The target is a primase-like DNA-binding domain-containing protein from Lactobacillales, and the sequence used here may be a single domain of it. Its binding site is a largely helical surface on which a hydrophobic strip is bordered by charged side chains.

Target sequence: MLTERKYRVDKYLEMARLTKSIEKREDFIDMACYYLESKEFDVTKDEPTNFFENLEKEDVIGKPRQEIYEQYTQFCKDNGEILNSKGKFYKELEERFKLRERYLRVKNETGEKIRARVYMEN

The starting design is a 63-residue helical minibinder: MSEEEKEKLKMKISIIEVQLENVIIKIRRNPKGNSRSYKLLKKYKKKLEKKLRELREILEENQ

All structures and outcomes below are model-based predictions, and none has been tested by experiment. The binder lays its first helix along the target's Val9, Leu13, Ile29, Ala32, Cys33 and Leu36, with the target's Arg5 and Lys6 toward one end and its Arg17, Arg25 and Glu26 toward the other. Substitutions always refer to the binder. Each variant is built on, and compared with, the best design so far, called the current lead.

The predicted affinity of the Ser14Gly/Ile15Met variant comes out far behind that of the starting design. Ile15 originally nestles among the target's Val9, Leu13, Ala32, Cys33 and Leu36, while Ser14 only grazes Leu13. The variant cannot be placed reliably. Methionine may fit this hollow poorly, or glycine may loosen the helix.

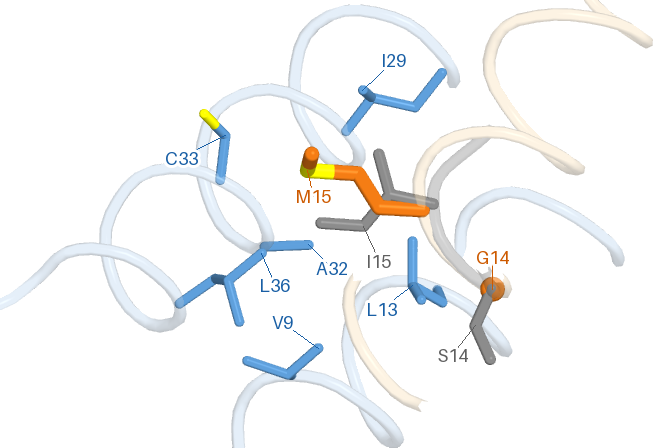
Ile15Met and Ser14Gly near the target's Val9, Leu13 and Leu36, with old side chains in gray, new ones in orange and target residues in blue. Here and below, any dashes link polar atoms that lie close in one sampled model; the text follows the consensus of the predictions, so the two can differ.

Lys8Met with Glu57Arg is expected to strengthen the complex, and this variant becomes the current lead. Lys8 touches the target's Arg5 and Leu36 but brings like charge close to the arginine. Methionine keeps both contacts without that repulsion, a plausible source of the gain. Position 57, on the second helix, has no stable target contact before or after, although its contribution cannot be excluded. The binder's Glu4 also ceases to approach the target's like-charged Asp42.

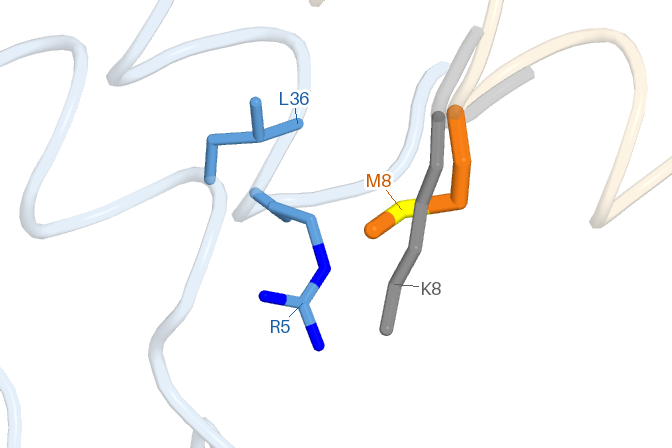
Lys8Met beside the target's Arg5 and Leu36.

For Ile15Val with Arg29Gly, predicted affinity is roughly retained, and the current lead stands. The smaller valine reaches only the target's Leu13 and Leu36. Glycine gives up the arginine's contact with the target's Ile22 and its hydrogen bond to the Lys20 backbone. These losses apparently cost little.

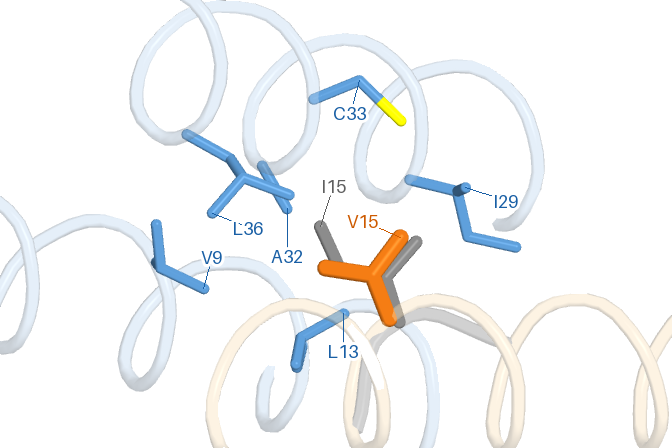
Ile15Val among the target's Val9, Leu13, Ala32, Cys33 and Leu36.

Relative to the current lead, Met8Asp with Asn22Tyr seems to strongly disfavor complex formation. Aspartate forms salt bridges with the target's Arg5 and Lys39 but abandons Leu36. Tyrosine lies against the target's Arg25 and Ile29 without the asparagine's hydrogen bond to Arg25, and the binder's Ile25 loses the target's Ile22. The new salt bridges appear not to compensate.

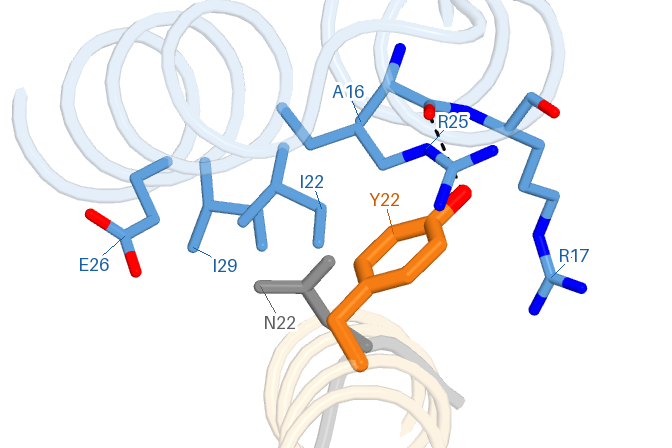
Asn22Tyr near the target's Arg25, Glu26 and Ile29.

The modelled interaction of the Met11Glu/Glu17Asp variant loses much of its strength, and no dependable binding mode emerges. Met11 covers the target's Val9 and Leu36 and contacts Arg5 and Lys6, whereas Glu17 merely brushes the target's Arg17. Burying a carboxylate at position 11 is the likelier problem.

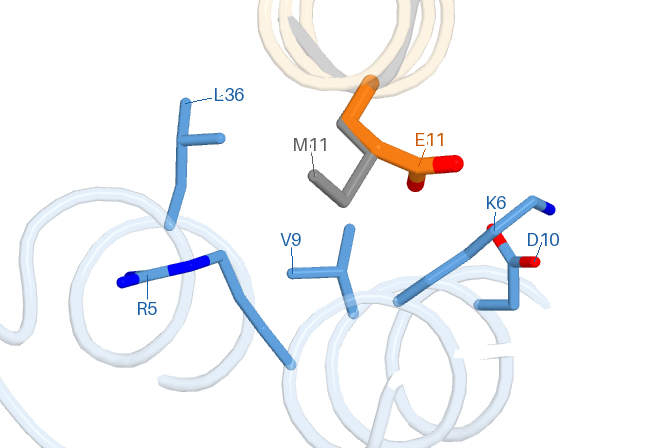
Met11Glu, overlaid on the lead's pose, near the target's Lys6, Val9 and Leu36.

With Lys12Val and Val18Asp, computed affinity falls far behind the current lead. Lys12 rests against the target's Leu36, and Val18 against its Leu13, Arg17 and Ile29. The variant's position is uncertain, but aspartate would put charge on a mostly nonpolar patch, and valine may be too short to replace lysine.

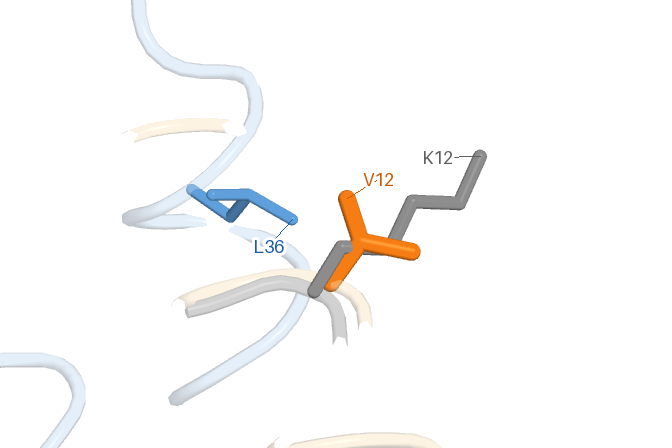
Lys12Val, overlaid on the lead's pose, beside the target's Leu36.

Glu7Val with Val18Ile is expected to weaken the complex. Both residues extend their contacts, Val7 to the target's Leu2 and Lys6, and Ile18 to its Ala16. However, the binder's Met11 loses the target's Arg5, Ile15 loses Val9, and Glu21 loses its salt bridge to Arg17. Extra bulk at position 18 may unseat its neighbors.

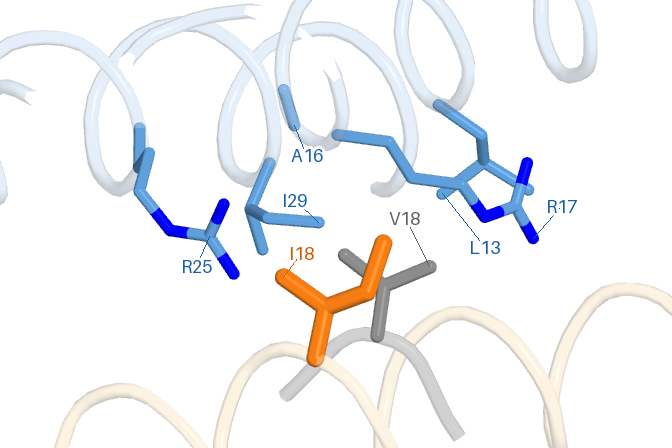
Val18Ile among the target's Leu13, Ala16, Arg17 and Ile29.

For the combination of Glu7Asp, Lys12Glu, Ile15Thr and Glu21Leu, predicted affinity is greatly diminished, with no reliable placement. Threonine would bring a hydroxyl into the hydrophobic hollow, Glu12 would set a carboxylate beside the target's Leu36, and leucine cannot keep the salt bridge to its Arg17. Any of these could contribute.

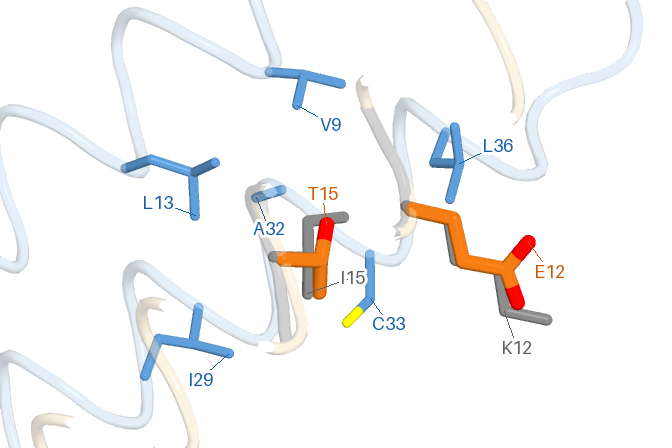
Ile15Thr and Lys12Glu, overlaid on the lead's pose, near the target's Val9, Leu13 and Leu36.

Ile15Phe with Glu21Gln seems to strongly disfavor complex formation, again leaving the binding mode unresolved. An aromatic ring may be too large for the space that isoleucine fills, and neutral glutamine cannot form an ion pair with the target's Arg17.

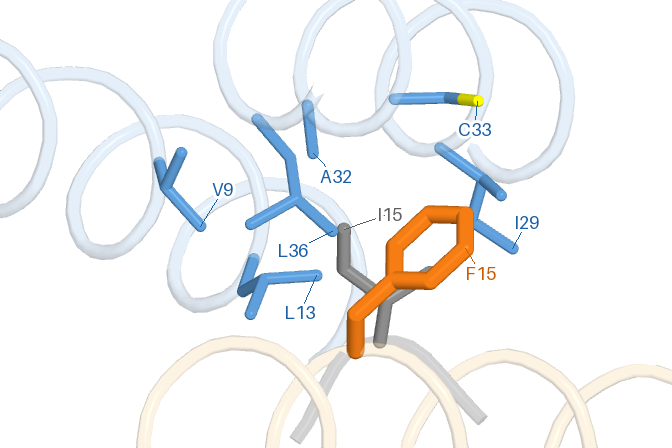
Ile15Phe among the target's Val9, Leu13, Ala32, Cys33 and Leu36.

The modelled interaction of the Gln19Met/Ile25Met variant keeps about the strength of the current lead, which remains in place. Met19 retains the target's Ile29 and adds Lys45, while Met25 retains its Ile22 and adds Arg25. The binder shifts, bringing its Lys12, Ile15 and Ile16 against the target's Phe41, without evident benefit.

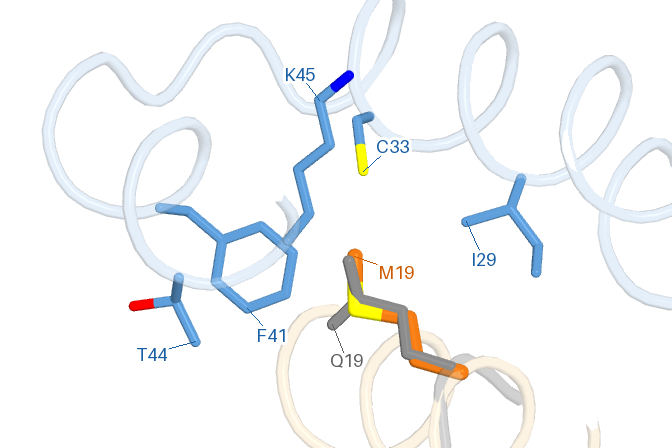
Gln19Met near the target's Ile29, Phe41 and Lys45, with the old binder overlaid on the new pose.

The predicted affinity of the Ile15Lys/Arg29Lys variant comes out far behind, and its placement is unreliable. Since the binder has already tolerated glycine at position 29, the more probable cause is a charged amine in the nonpolar hollow around position 15.

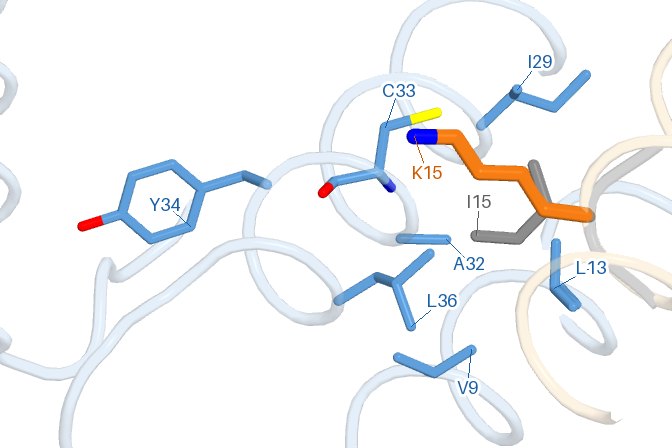
Ile15Lys, overlaid on the lead's pose, among the target's Val9, Leu13, Cys33 and Leu36.

Lys12Tyr with Glu21Asp is expected to weaken the complex. Tyrosine preserves the contact with the target's Leu36. Aspartate, however, loses the salt bridge to the target's Arg17 and only skims Arg25, suggesting that reach matters at position 21 as well as charge.

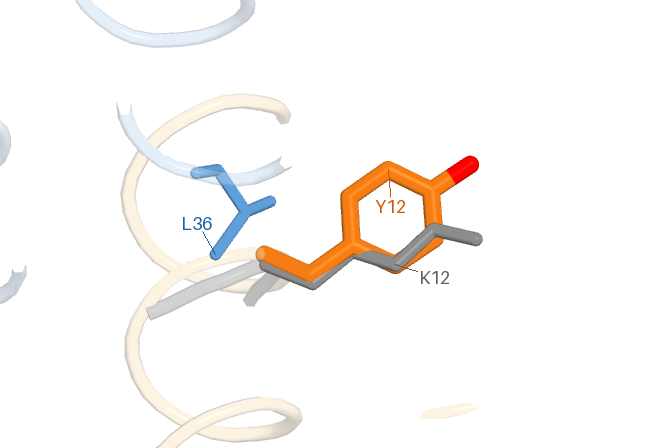
Lys12Tyr beside the target's Leu36.

For Met11Asn with Arg29Lys, predicted affinity is sharply diminished, and the binder cannot be positioned with confidence. Short, polar asparagine is probably a poor substitute for methionine over the target's Val9 and Leu36, though the accompanying substitution prevents a firm attribution.

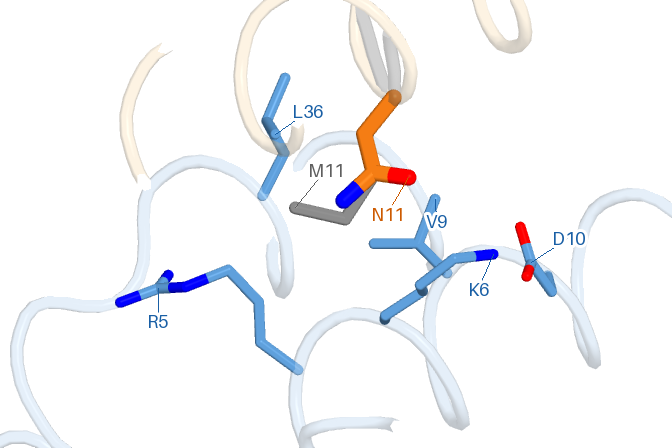
Met11Asn, overlaid on the lead's pose, near the target's Lys6, Val9 and Leu36.

Relative to the current lead, Met11Phe with Glu21Asp seems to heavily disfavor complex formation. Phenylalanine exchanges the target's Arg5 for Asp10, and the binder shifts. Its Ser14 gains a hydrogen bond to the target's Arg17, but Ile15 loses Val9 and Leu36, Val18 loses Leu13, and Asp21 again makes no salt bridge. The ring may pry the helix from its seat.

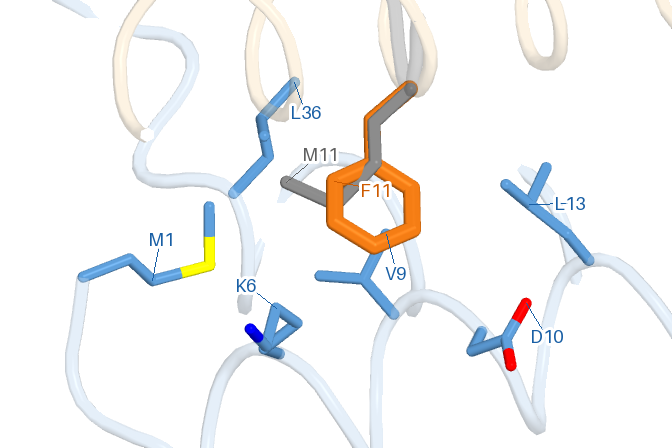
Met11Phe near the target's Val9, Asp10 and Leu36, with the old binder overlaid on the new pose.

The variant carrying Ile15Glu, Glu17Met, Val18Ala and Glu21Leu suffers a large loss of predicted interaction strength and has no trustworthy binding mode. It would place charge in the hollow, reduce coverage of the target's Leu13 and Ile29, and remove the ion pair with its Arg17, so no single cause can be assigned.

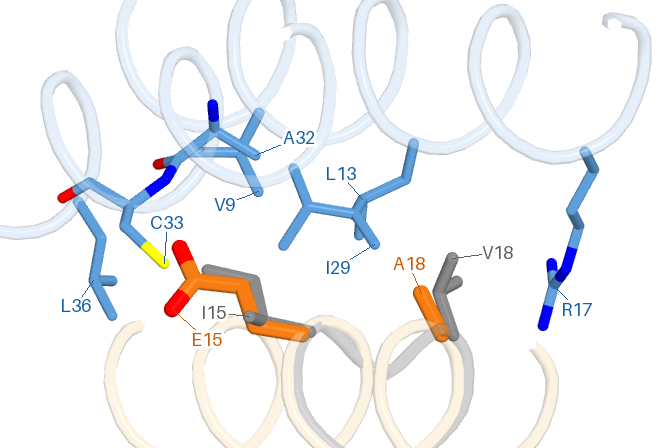
Ile15Glu and Val18Ala, overlaid on the lead's pose, near the target's Leu13, Ile29 and Leu36.

With Glu7Gln and Lys12Ile, computed affinity falls far behind the current lead, and placement is again uncertain. Glu7 only grazes the target's Lys6, and Lys12 contacts just Leu36, so the contacts do not explain a loss of this size.

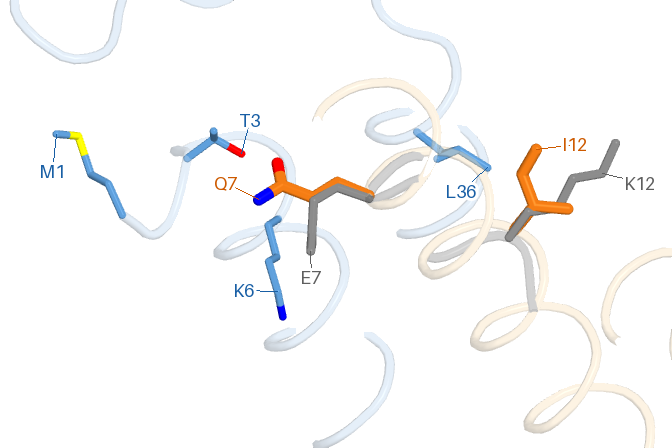
Lys12Ile and Glu7Gln, overlaid on the lead's pose, near the target's Lys6 and Leu36.

Gln19Tyr with Arg29Val is expected to weaken the complex. Tyrosine keeps the target's Ile29, adds Val43 and Thr44, and hydrogen-bonds to Glu47, while the shifted binder meets the target's Phe41. Valine loses the hydrogen bond to the target's Lys20 backbone and scarcely reaches Ile22. Because glycine was tolerated at position 29, those losses alone are an unconvincing explanation.

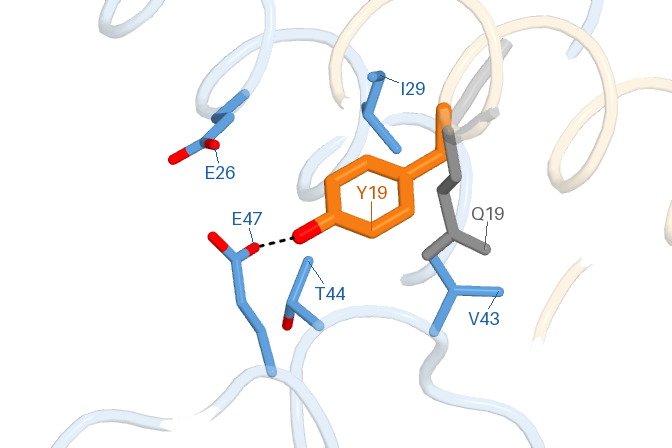
Gln19Tyr near the target's Ile29, Val43, Thr44 and Glu47, with the old binder overlaid on the new pose.

For Glu7Met, Met11Leu, Gln19Met and Asn22Thr together, predicted affinity is improved, and this variant becomes the current lead. Met7 lies against the target's Leu2 and Lys6, where glutamate hardly made contact. Leu11 releases the target's Arg5 but keeps Lys6, Val9 and Leu36. Met19 adds the target's Val43 to Ile29, and Thr22 preserves the hydrogen bond to its Arg25. The binder again shifts against the target's Phe41. Broader nonpolar coverage may explain the gain, but no substitution can be credited alone.

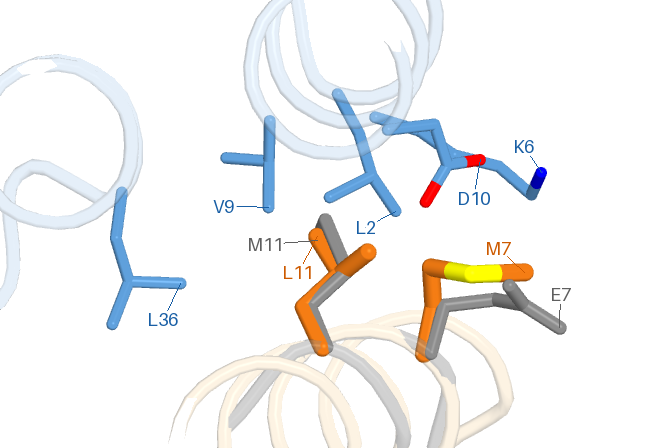
Met11Leu and Glu7Met near the target's Leu2, Lys6, Val9 and Leu36, with the old binder overlaid on the new pose.

Relative to this lead, Tyr44Arg with Lys47Glu seems to favor complex formation, and both substitutions are kept. On the binder's second helix, Tyr44 contacts the target's Asp46, Glu47 and Pro48, and Lys47 contacts Asp46. Neither replacement has a lasting target contact, and the binder shifts away from the target's Phe41. The contacts offer no clear explanation, although the first helix may now seat more freely.

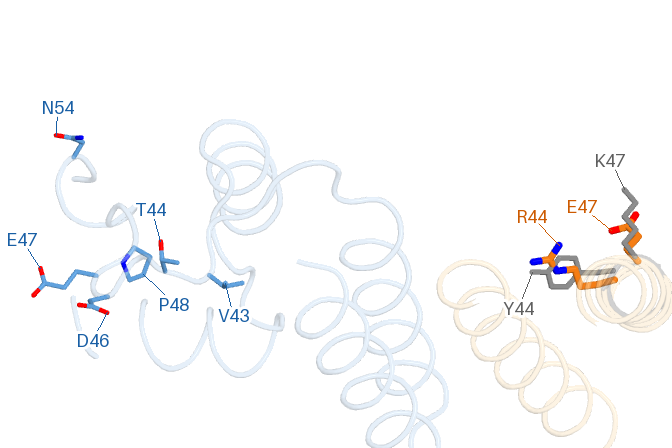
Tyr44Arg and Lys47Glu near the target's Asp46, Glu47 and Pro48.

This last variant is the best overall, with a confidently modelled interface and predicted binding far better than that of the starting design. It carries Glu7Met, Lys8Met, Met11Leu, Gln19Met, Asn22Thr, Tyr44Arg, Lys47Glu and Glu57Arg.

Final sequence: MSEEEKMMLKLKISIIEVMLETVIIKIRRNPKGNSRSYKLLKKRKKELEKKLRELRRILEENQ

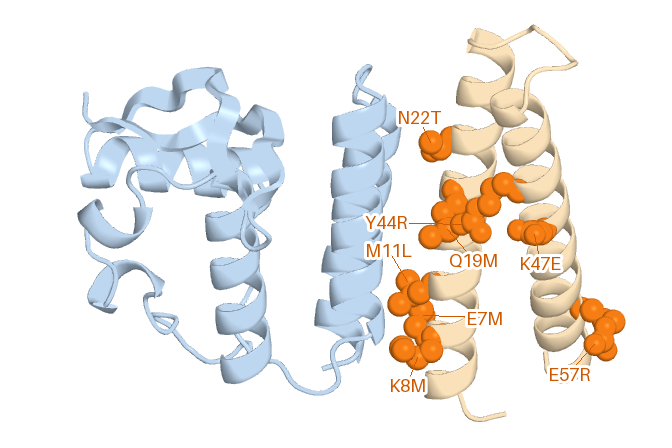
The final complex, with the target in pale blue, the binder in pale orange and side chains that differ from the start as orange spheres.

Although every variant combines substitutions, the predictions consistently favor a single helix presenting moderately sized nonpolar side chains to the target's hydrophobic strip. At its center, they favor leucine or methionine at binder position 11, isoleucine or valine at 15, and valine at 18. Methionines at 7, 8 and 19 extend this face over the target's Leu2, Leu36 and Ile29. At the edges, the favored designs keep Lys12 beside the target's Leu36, Glu21 within reach of its Arg17, and a small hydrogen-bonding residue at 22 for its Arg25. Binder position 29 appears less demanding.

The predictions argue against charged, polar or aromatic residues at 11 and 15, against changing the size or polarity of Val18, and against shortening or neutralizing Glu21. Positive charge beside the target's Arg5 also appears best avoided. Additional contacts around the target's Phe41 and the residues beyond it bring no consistent predicted benefit, and matter less than a well-seated central helix.